# Side-chain swaps in a minibinder against an Entamoeba kinase domain protein

A phenylalanine stands at the end of a target strand in which threonines alternate with aliphatic side chains, just ahead of a hydrophobic loop. It belongs to a protein kinase domain containing protein from Entamoeba, and the sequence here may be a single domain of that protein. The binder is an 88-residue minibinder with one strand and three helices. Every structure and every verdict below comes from computation, and none from a measurement.

Target sequence: MWSQDPVNEINGSLTTVTITLTFIIPFKKFDLLLCFVSQSEDTSIVVPLKGLTSFDLQAKPDDIEECNDGNEHFILEKKFTVSRLKLLKTLDQDVVECQIIGNGPNEKKLFEKQVKIHQSLRCAQISSFMYAIPESNSLIFERPRYWTLTNYLTTNEEINRTLMYKFCLDVSKAMDYLQESQIVHRDLSTDNVFVFSVIPTDYVNCKLGNICCCERVSEYGIDATVTKPIYSNQGENFRMPPEITSKDASYTSQCDVYSFGILVFHVLTQLVNTNPIGESGCVLPQFIRQIPSALVNIINNCCSINVNERPSFSEIVERLNIILQNATTEKINQRKKQKTVKFPFV

Starting binder: SADLTLKIAFDPNDPAEVLREGNKALQTAFVITRESAREAARRGDEELKRQIRESWKSNIRKLAKHFGTKEFLESARRKEKILNEIMS

Each variant is built on the best design so far, called the reference, and is compared with it. Swaps are always in the binder. The first reference is the starting design, which cannot be placed on the target with confidence.

## E to W at position 21

This swap leaves predicted binding about where it was. W21, in the binder's first helix, rests against target I45. A large aromatic ring is a reasonable partner for isoleucine, but the contact brings no clear benefit, and the starting design remains the reference.

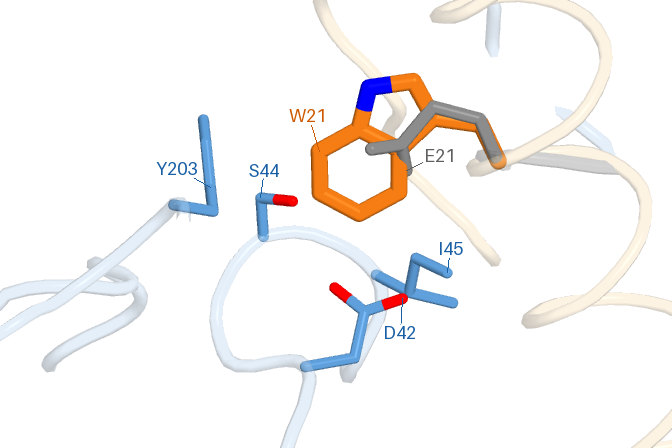
E to W at position 21 near target D42, S44, I45 and Y203, with the old binder laid onto the new pose, the old side chain gray, the new one orange and target residues blue. The close-ups each come from a single predicted structure, whose polar contacts are dashed; only those that persist from model to model count as bonds in the text.

## I to V at position 8

The variant is a far better predicted binder and becomes the reference. The binder now has a defined pose, in which V8 on its strand forms a backbone hydrogen bond with target V17, as paired β-strands do.

Both side chains are β-branched and suit a strand, and valine is just one carbon smaller. The smaller group may let the strand settle more easily, but isoleucine could offer the same backbone bond, so the contact alone does not explain the size of the gain.

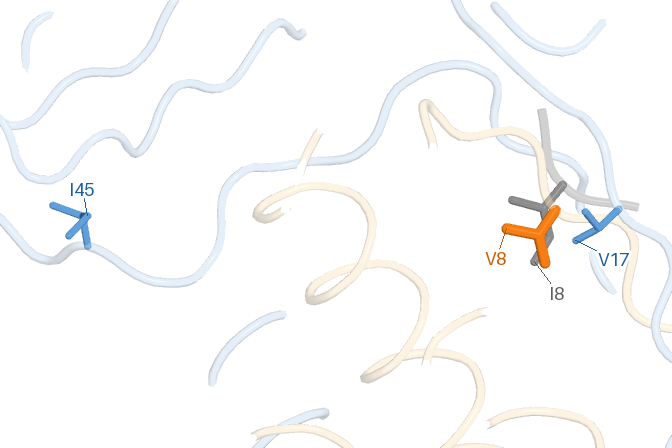
I to V at position 8, with target V17 and I45.

## E to M at position 21

Methionine here makes a far poorer predicted binder, and the swap is dropped. In the reference, binder E21 has no consistent partner on the target, yet replacing it leaves the whole pose uncertain. The contacts do not account for this. The glutamate may matter indirectly, through the binder's own fold or surface charge.

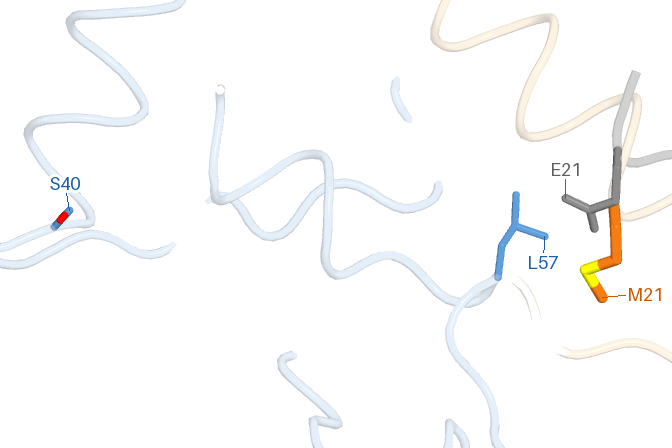
E to M at position 21, with target S40 and L57.

## E to M at position 17

The result is a poorer predicted binder, so the reference stands. Binder E17, in the first helix, only grazes target L14 and Q39, whereas M17 packs against L14, a sensible hydrophobic match. Binder K24 also gains contact with target T150 and a salt bridge to target D191.

Against that, binder L4 leaves target L32, binder I32 leaves target F30, and binder A9 loses its backbone hydrogen bond to target V37. The local gain seems not to repay the wider rearrangement.

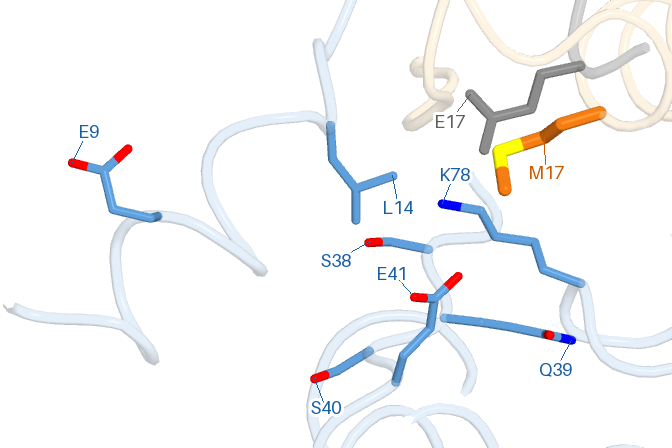
E to M at position 17, with target residues including L14, S38 and Q39.

## E to V at position 21 and K to Q at position 62

Together these swaps give a far poorer predicted binder, and neither is kept. K62, in the binder's second helix, hydrogen-bonds to the backbone of target T20 in the reference, while binder E21 has no lasting contact. The variant has no reliable placement.

Glutamine is shorter than lysine and uncharged, so it may not sustain that bond. However, a hydrophobic swap at position 21 has already unsettled this reference unaided, and the blame cannot be divided.

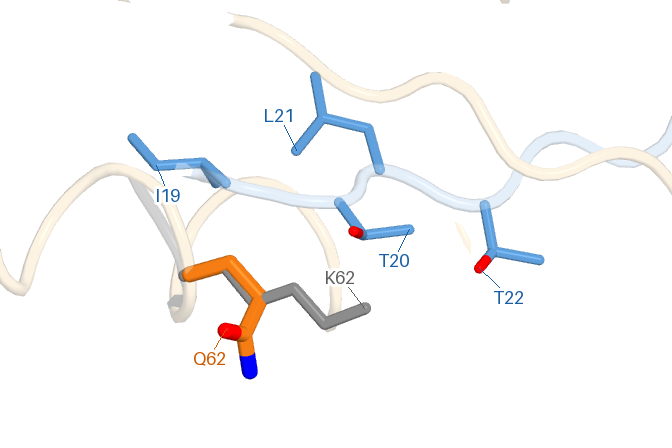
K to Q at position 62 near target I19, T20, L21 and T22, with the variant laid onto the earlier design's pose.

## L to I at position 4 and A to I at position 29

This pair is a poorer predicted binder than the reference and is set aside. On the binder's strand, I4 keeps the backbone bond to target L21 and the packing against target F23 and L34, but lacks leucine's contact with target L32. In the first helix, A29 touches target F23, and the larger I29 reaches target L21 as well.

The binder also moves. Its L6 parts from target L34, its T28 from target L271, and its A9 from the backbone of target V37. Extra bulk at position 29 may push the helix out of place, although the two swaps are not separated here.

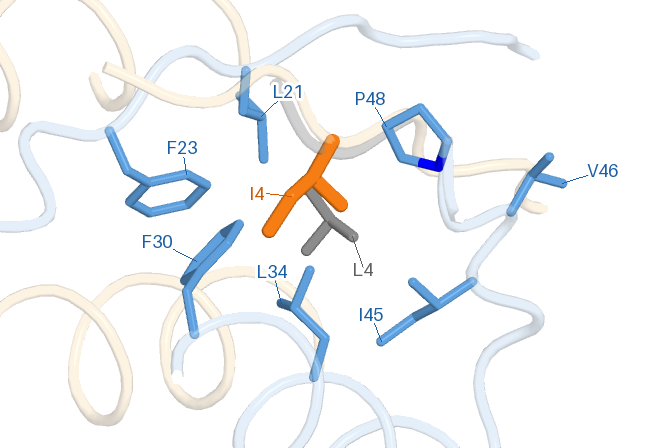
L to I at position 4 near target L21, F23, F30 and L34, with the old binder laid onto the new pose.

## A to P at position 9

With proline, the design is a far poorer predicted binder, and alanine stays. In the reference, binder A9 lies against target F36 and shares a backbone hydrogen bond with target V37. With P9, no dependable pose emerges. Proline has no amide hydrogen and restricts the backbone, so it probably distorts the binder strand close to where it pairs with the target.

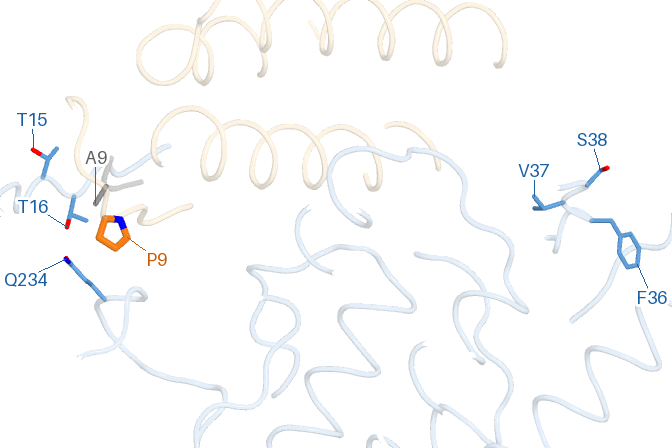
A to P at position 9, with target residues including T15, T16, F36 and V37.

## E to V at position 17

Valine yields a poorer predicted binder and is not carried forward. The faint contacts of binder E17 with target L14 and Q39 give way to no stable contact, and binder I32 again loses target F30. Valine's weak preference for helices could contribute. Helix-friendly methionine also fares worse on this reference, however, so losing the glutamate may be the shared cost.

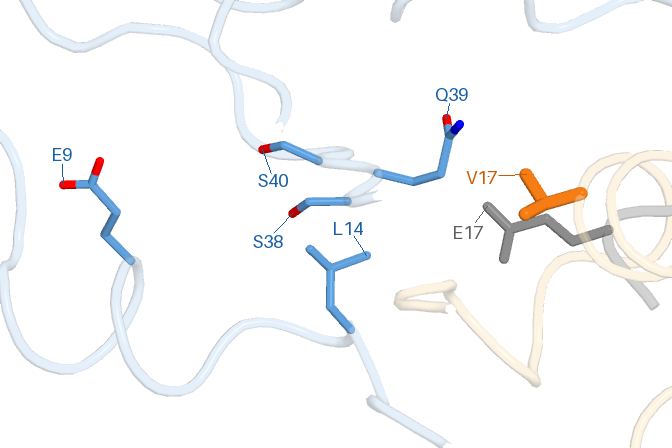
E to V at position 17, with target E9, L14, S38, Q39 and S40.

## K to R at position 79

This conservative swap produces a far better predicted binder, which becomes the reference. K79, in the binder's third helix, already packs against target E157 and forms a salt bridge with it. R79 keeps both interactions and adds a hydrogen bond to the backbone of target T154. Arginine's broad guanidinium group donates hydrogen bonds in several directions, which plausibly lets it serve a carboxylate and a carbonyl at once.

The first helix engages the same patch, with binder K24 against target T154 and binder Q27 bonded to the backbone of target E157. Meanwhile binder L6 loses target L34, binder I32 loses target F30, and binder A9 gives up its bond to target V37. Those contacts also vanish in some poorer variants, but they appear dispensable once this patch is held.

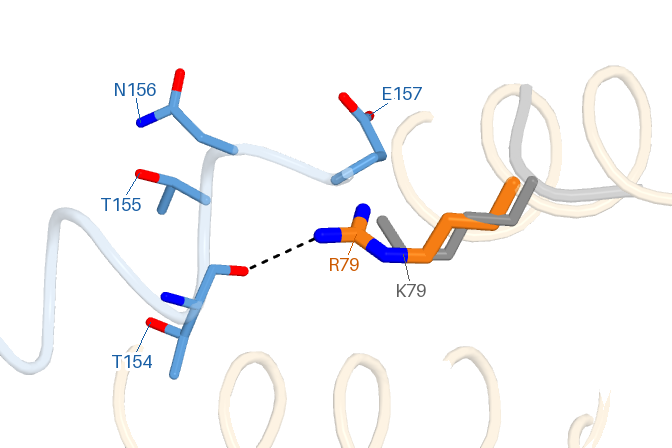
K to R at position 79, with target T154, T155, N156 and E157.

## L to I at position 4 and R to N at position 43

The variant is neither a better nor a poorer predicted binder, and the reference is unchanged. Binder I4 preserves the backbone bond to target L21 and the packing with target F23, and adds target L34. In the first helix, N43 loses the hydrogen bond that the longer R43 makes to the backbone of target P26. Either both changes are minor or they offset each other.

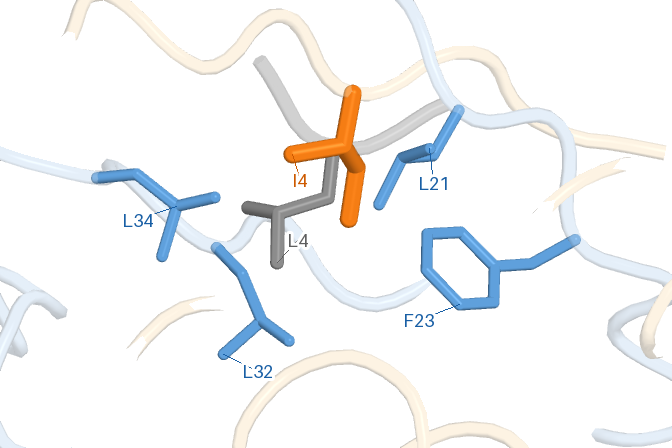
L to I at position 4, with target L21, F23, L32 and L34.

## Q to R at position 27

Arginine at this position makes a far poorer predicted binder, so glutamine is retained. Binder Q27 fits against target T154 and Q270 and hydrogen-bonds to the backbone of target E157. R27 merely brushes target S40, in a displaced pose.

Its neighbours on the first helix let go too: K24 of target T154, T28 of target L271 and F30 of target E157. A new hydrogen bond from binder T5 to target T20 does not compensate. The likely reading is that this spot fits a neutral amide and cannot take a longer, charged group, even with an acidic residue nearby.

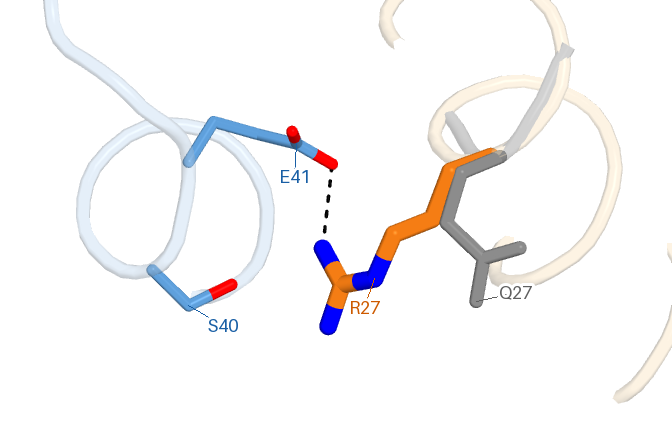
Q to R at position 27 near target S40 and E41, with the old binder laid onto the new pose.

## E to M at position 17 and H to Y at position 66

The combination is a better predicted binder, and both swaps enter the reference. Binder M17 packs against target L14, which E17 only skims. In the second helix, Y66 covers target V17 and I19, as H66 does. Binder K7 loses its packing with target T16.

Tyrosine's larger ring may suit these aliphatic side chains better. It is tempting to credit it alone, since M17 by itself is unfavorable earlier, but that comparison uses a reference without R79. The gain belongs to the pair.

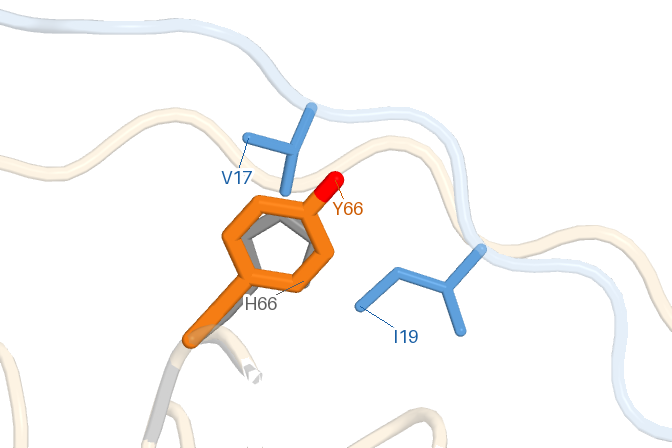
H to Y at position 66 near target V17 and I19, with the old binder laid onto the new pose.

## E to Y at position 39

Predicted binding is essentially unchanged, and the swap is not adopted. E39, in the binder's first helix, lies against target P26 and F27. Y39 keeps only P26, and binder R43 loses its bond to that proline's backbone. An aromatic ring might seem a natural match for this hydrophobic loop, but it finds no additional partner.

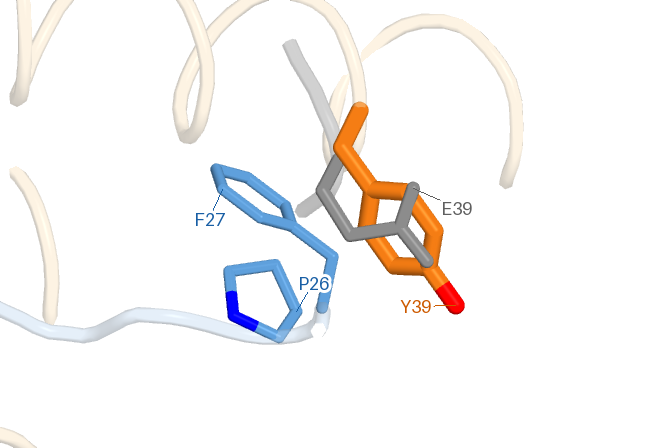
E to Y at position 39, with target P26 and F27.

## K to V at position 7

The variant is about as good a predicted binder as the reference, which stays. Binder K7 makes glancing contact with target V17 and T18, and V7 is similarly loose against these and target T16. Elsewhere, binder K62 gains packing with target L21. Valine suits a strand, but this side chain seems too lightly engaged to matter much.

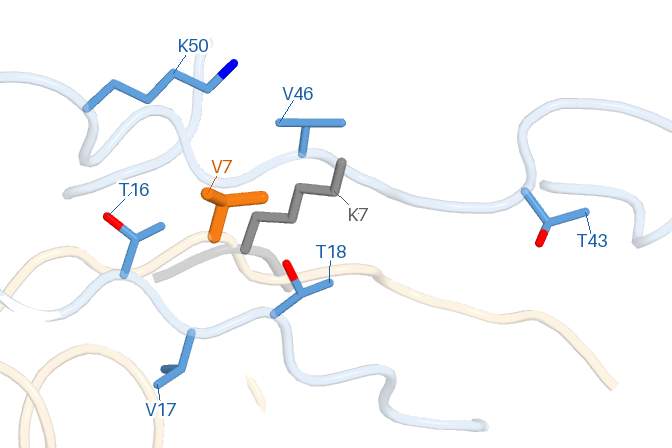
K to V at position 7, with target residues including T16, V17 and T18.

## R to L at position 20 and R to N at position 78

Replacing these arginines gives a far poorer predicted binder, and both swaps are discarded. Binder R20, in the first helix, only grazes target H73 and L76, while R78, in the third, forms a salt bridge with target E157. Neither replacement holds a contact.

The pose moves, bringing binder I32 onto target L34. Binder K24 loses target T154, and binder Q27 and T28 lose their hydrogen bonds to target E157 and N273, respectively. The missing salt bridge is the more obvious suspect, though no variant isolates it.

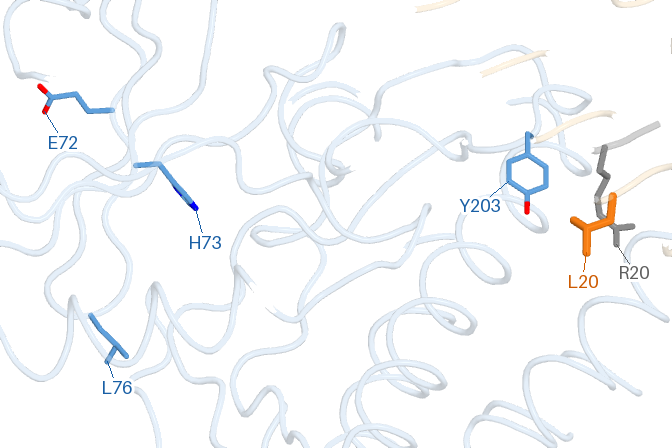
R to L at position 20, with target E72, H73, L76 and Y203.

## D to E at position 3 and L to M at position 6

These strand swaps make no appreciable difference to predicted binding and are not kept. Binder E3 still rests on target T20 but lacks the hydrogen bond from D3 to target T22. Binder M6 retains leucine's backbone bond to target I19 and contact with target L21, and also packs against target I19 and F36. Binder K62 gains target L21. The added packing may balance the lost bond, or both may matter little while the backbone pairing survives.

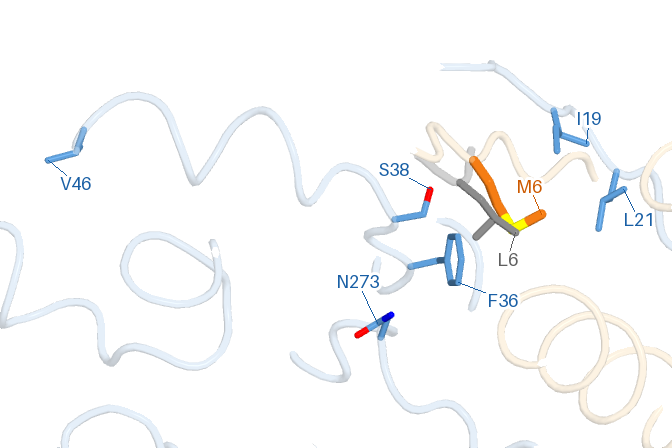
L to M at position 6, with target residues including I19, L21 and F36.

## R to F at position 20 and E to G at position 35

A far poorer predicted binder results, and the reference holds. Binder E35, in the first helix, packs against target F27 and F287, and glycine has no side chain to do so. In a shifted pose, binder F20 meets target S128 in place of R20's light contacts with target H73 and L76. Binder K24 loses target T154 and V272, and binder Q27 also leaves T154.

Glycine may loosen the helix as well as remove packing. Yet both variants that replace R20 fare badly, so a role for that arginine cannot be excluded.

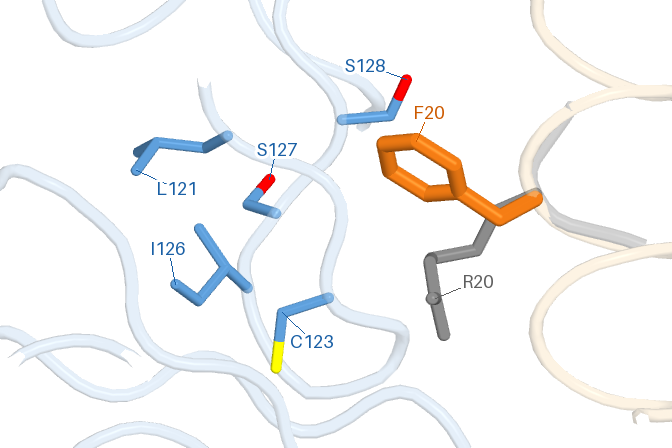
R to F at position 20 near target I126, S127 and S128, with the old binder laid onto the new pose.

## The resulting design and what the target favors

The best design carries I to V at position 8, E to M at position 17, H to Y at position 66 and K to R at position 79. It is a far better predicted binder than the start, and its interface is modelled with confidence.

Final binder: SADLTLKVAFDPNDPAMVLREGNKALQTAFVITRESAREAARRGDEELKRQIRESWKSNIRKLAKYFGTKEFLESARRREKILNEIMS

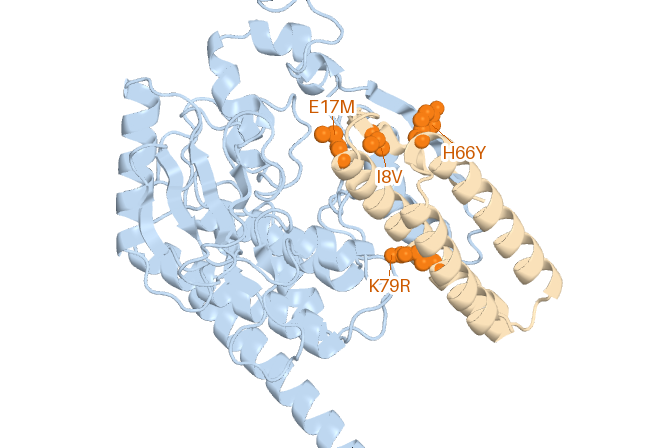
The whole final complex, with the target pale blue, the binder pale orange and the side chains that differ from the start as orange spheres.

The predictions favor a binder strand that pairs with the target's strand. Binder A2, L4, L6, V8 and F10 make backbone hydrogen bonds to target F23, L21, I19, V17 and T15, respectively. Valine is strongly preferred to isoleucine at position 8, while variants with swaps at positions 3, 4, 6 and 7 can come out level.

They also favor nonpolar cover for that strand. Binder A29 and I32 sit on target F23, binder L63 on target I19 and L21, and binder Y66 on target V17 and I19. Y66 is supported as a pair with M17, which meets target L14. Farther along, binder E35 packs against target F27 and F287.

Around target T154 and E157, the preference is for precise polar chemistry: arginine at binder position 79 and neutral glutamine at 27, probably helped by the salt bridge from R78.

The predictions argue against proline at binder position 9, arginine at 27, and hydrophobic replacements for E21 once the binder has a pose. Binder R20, A29, E35, K62 and R78 are best left alone until tested singly, since each is changed only in paired swaps that give poorer predicted binders. Extra hydrophobic contact is not enough by itself, and it is disfavored when the first helix loses its hold on the target around T154, E157 and L271.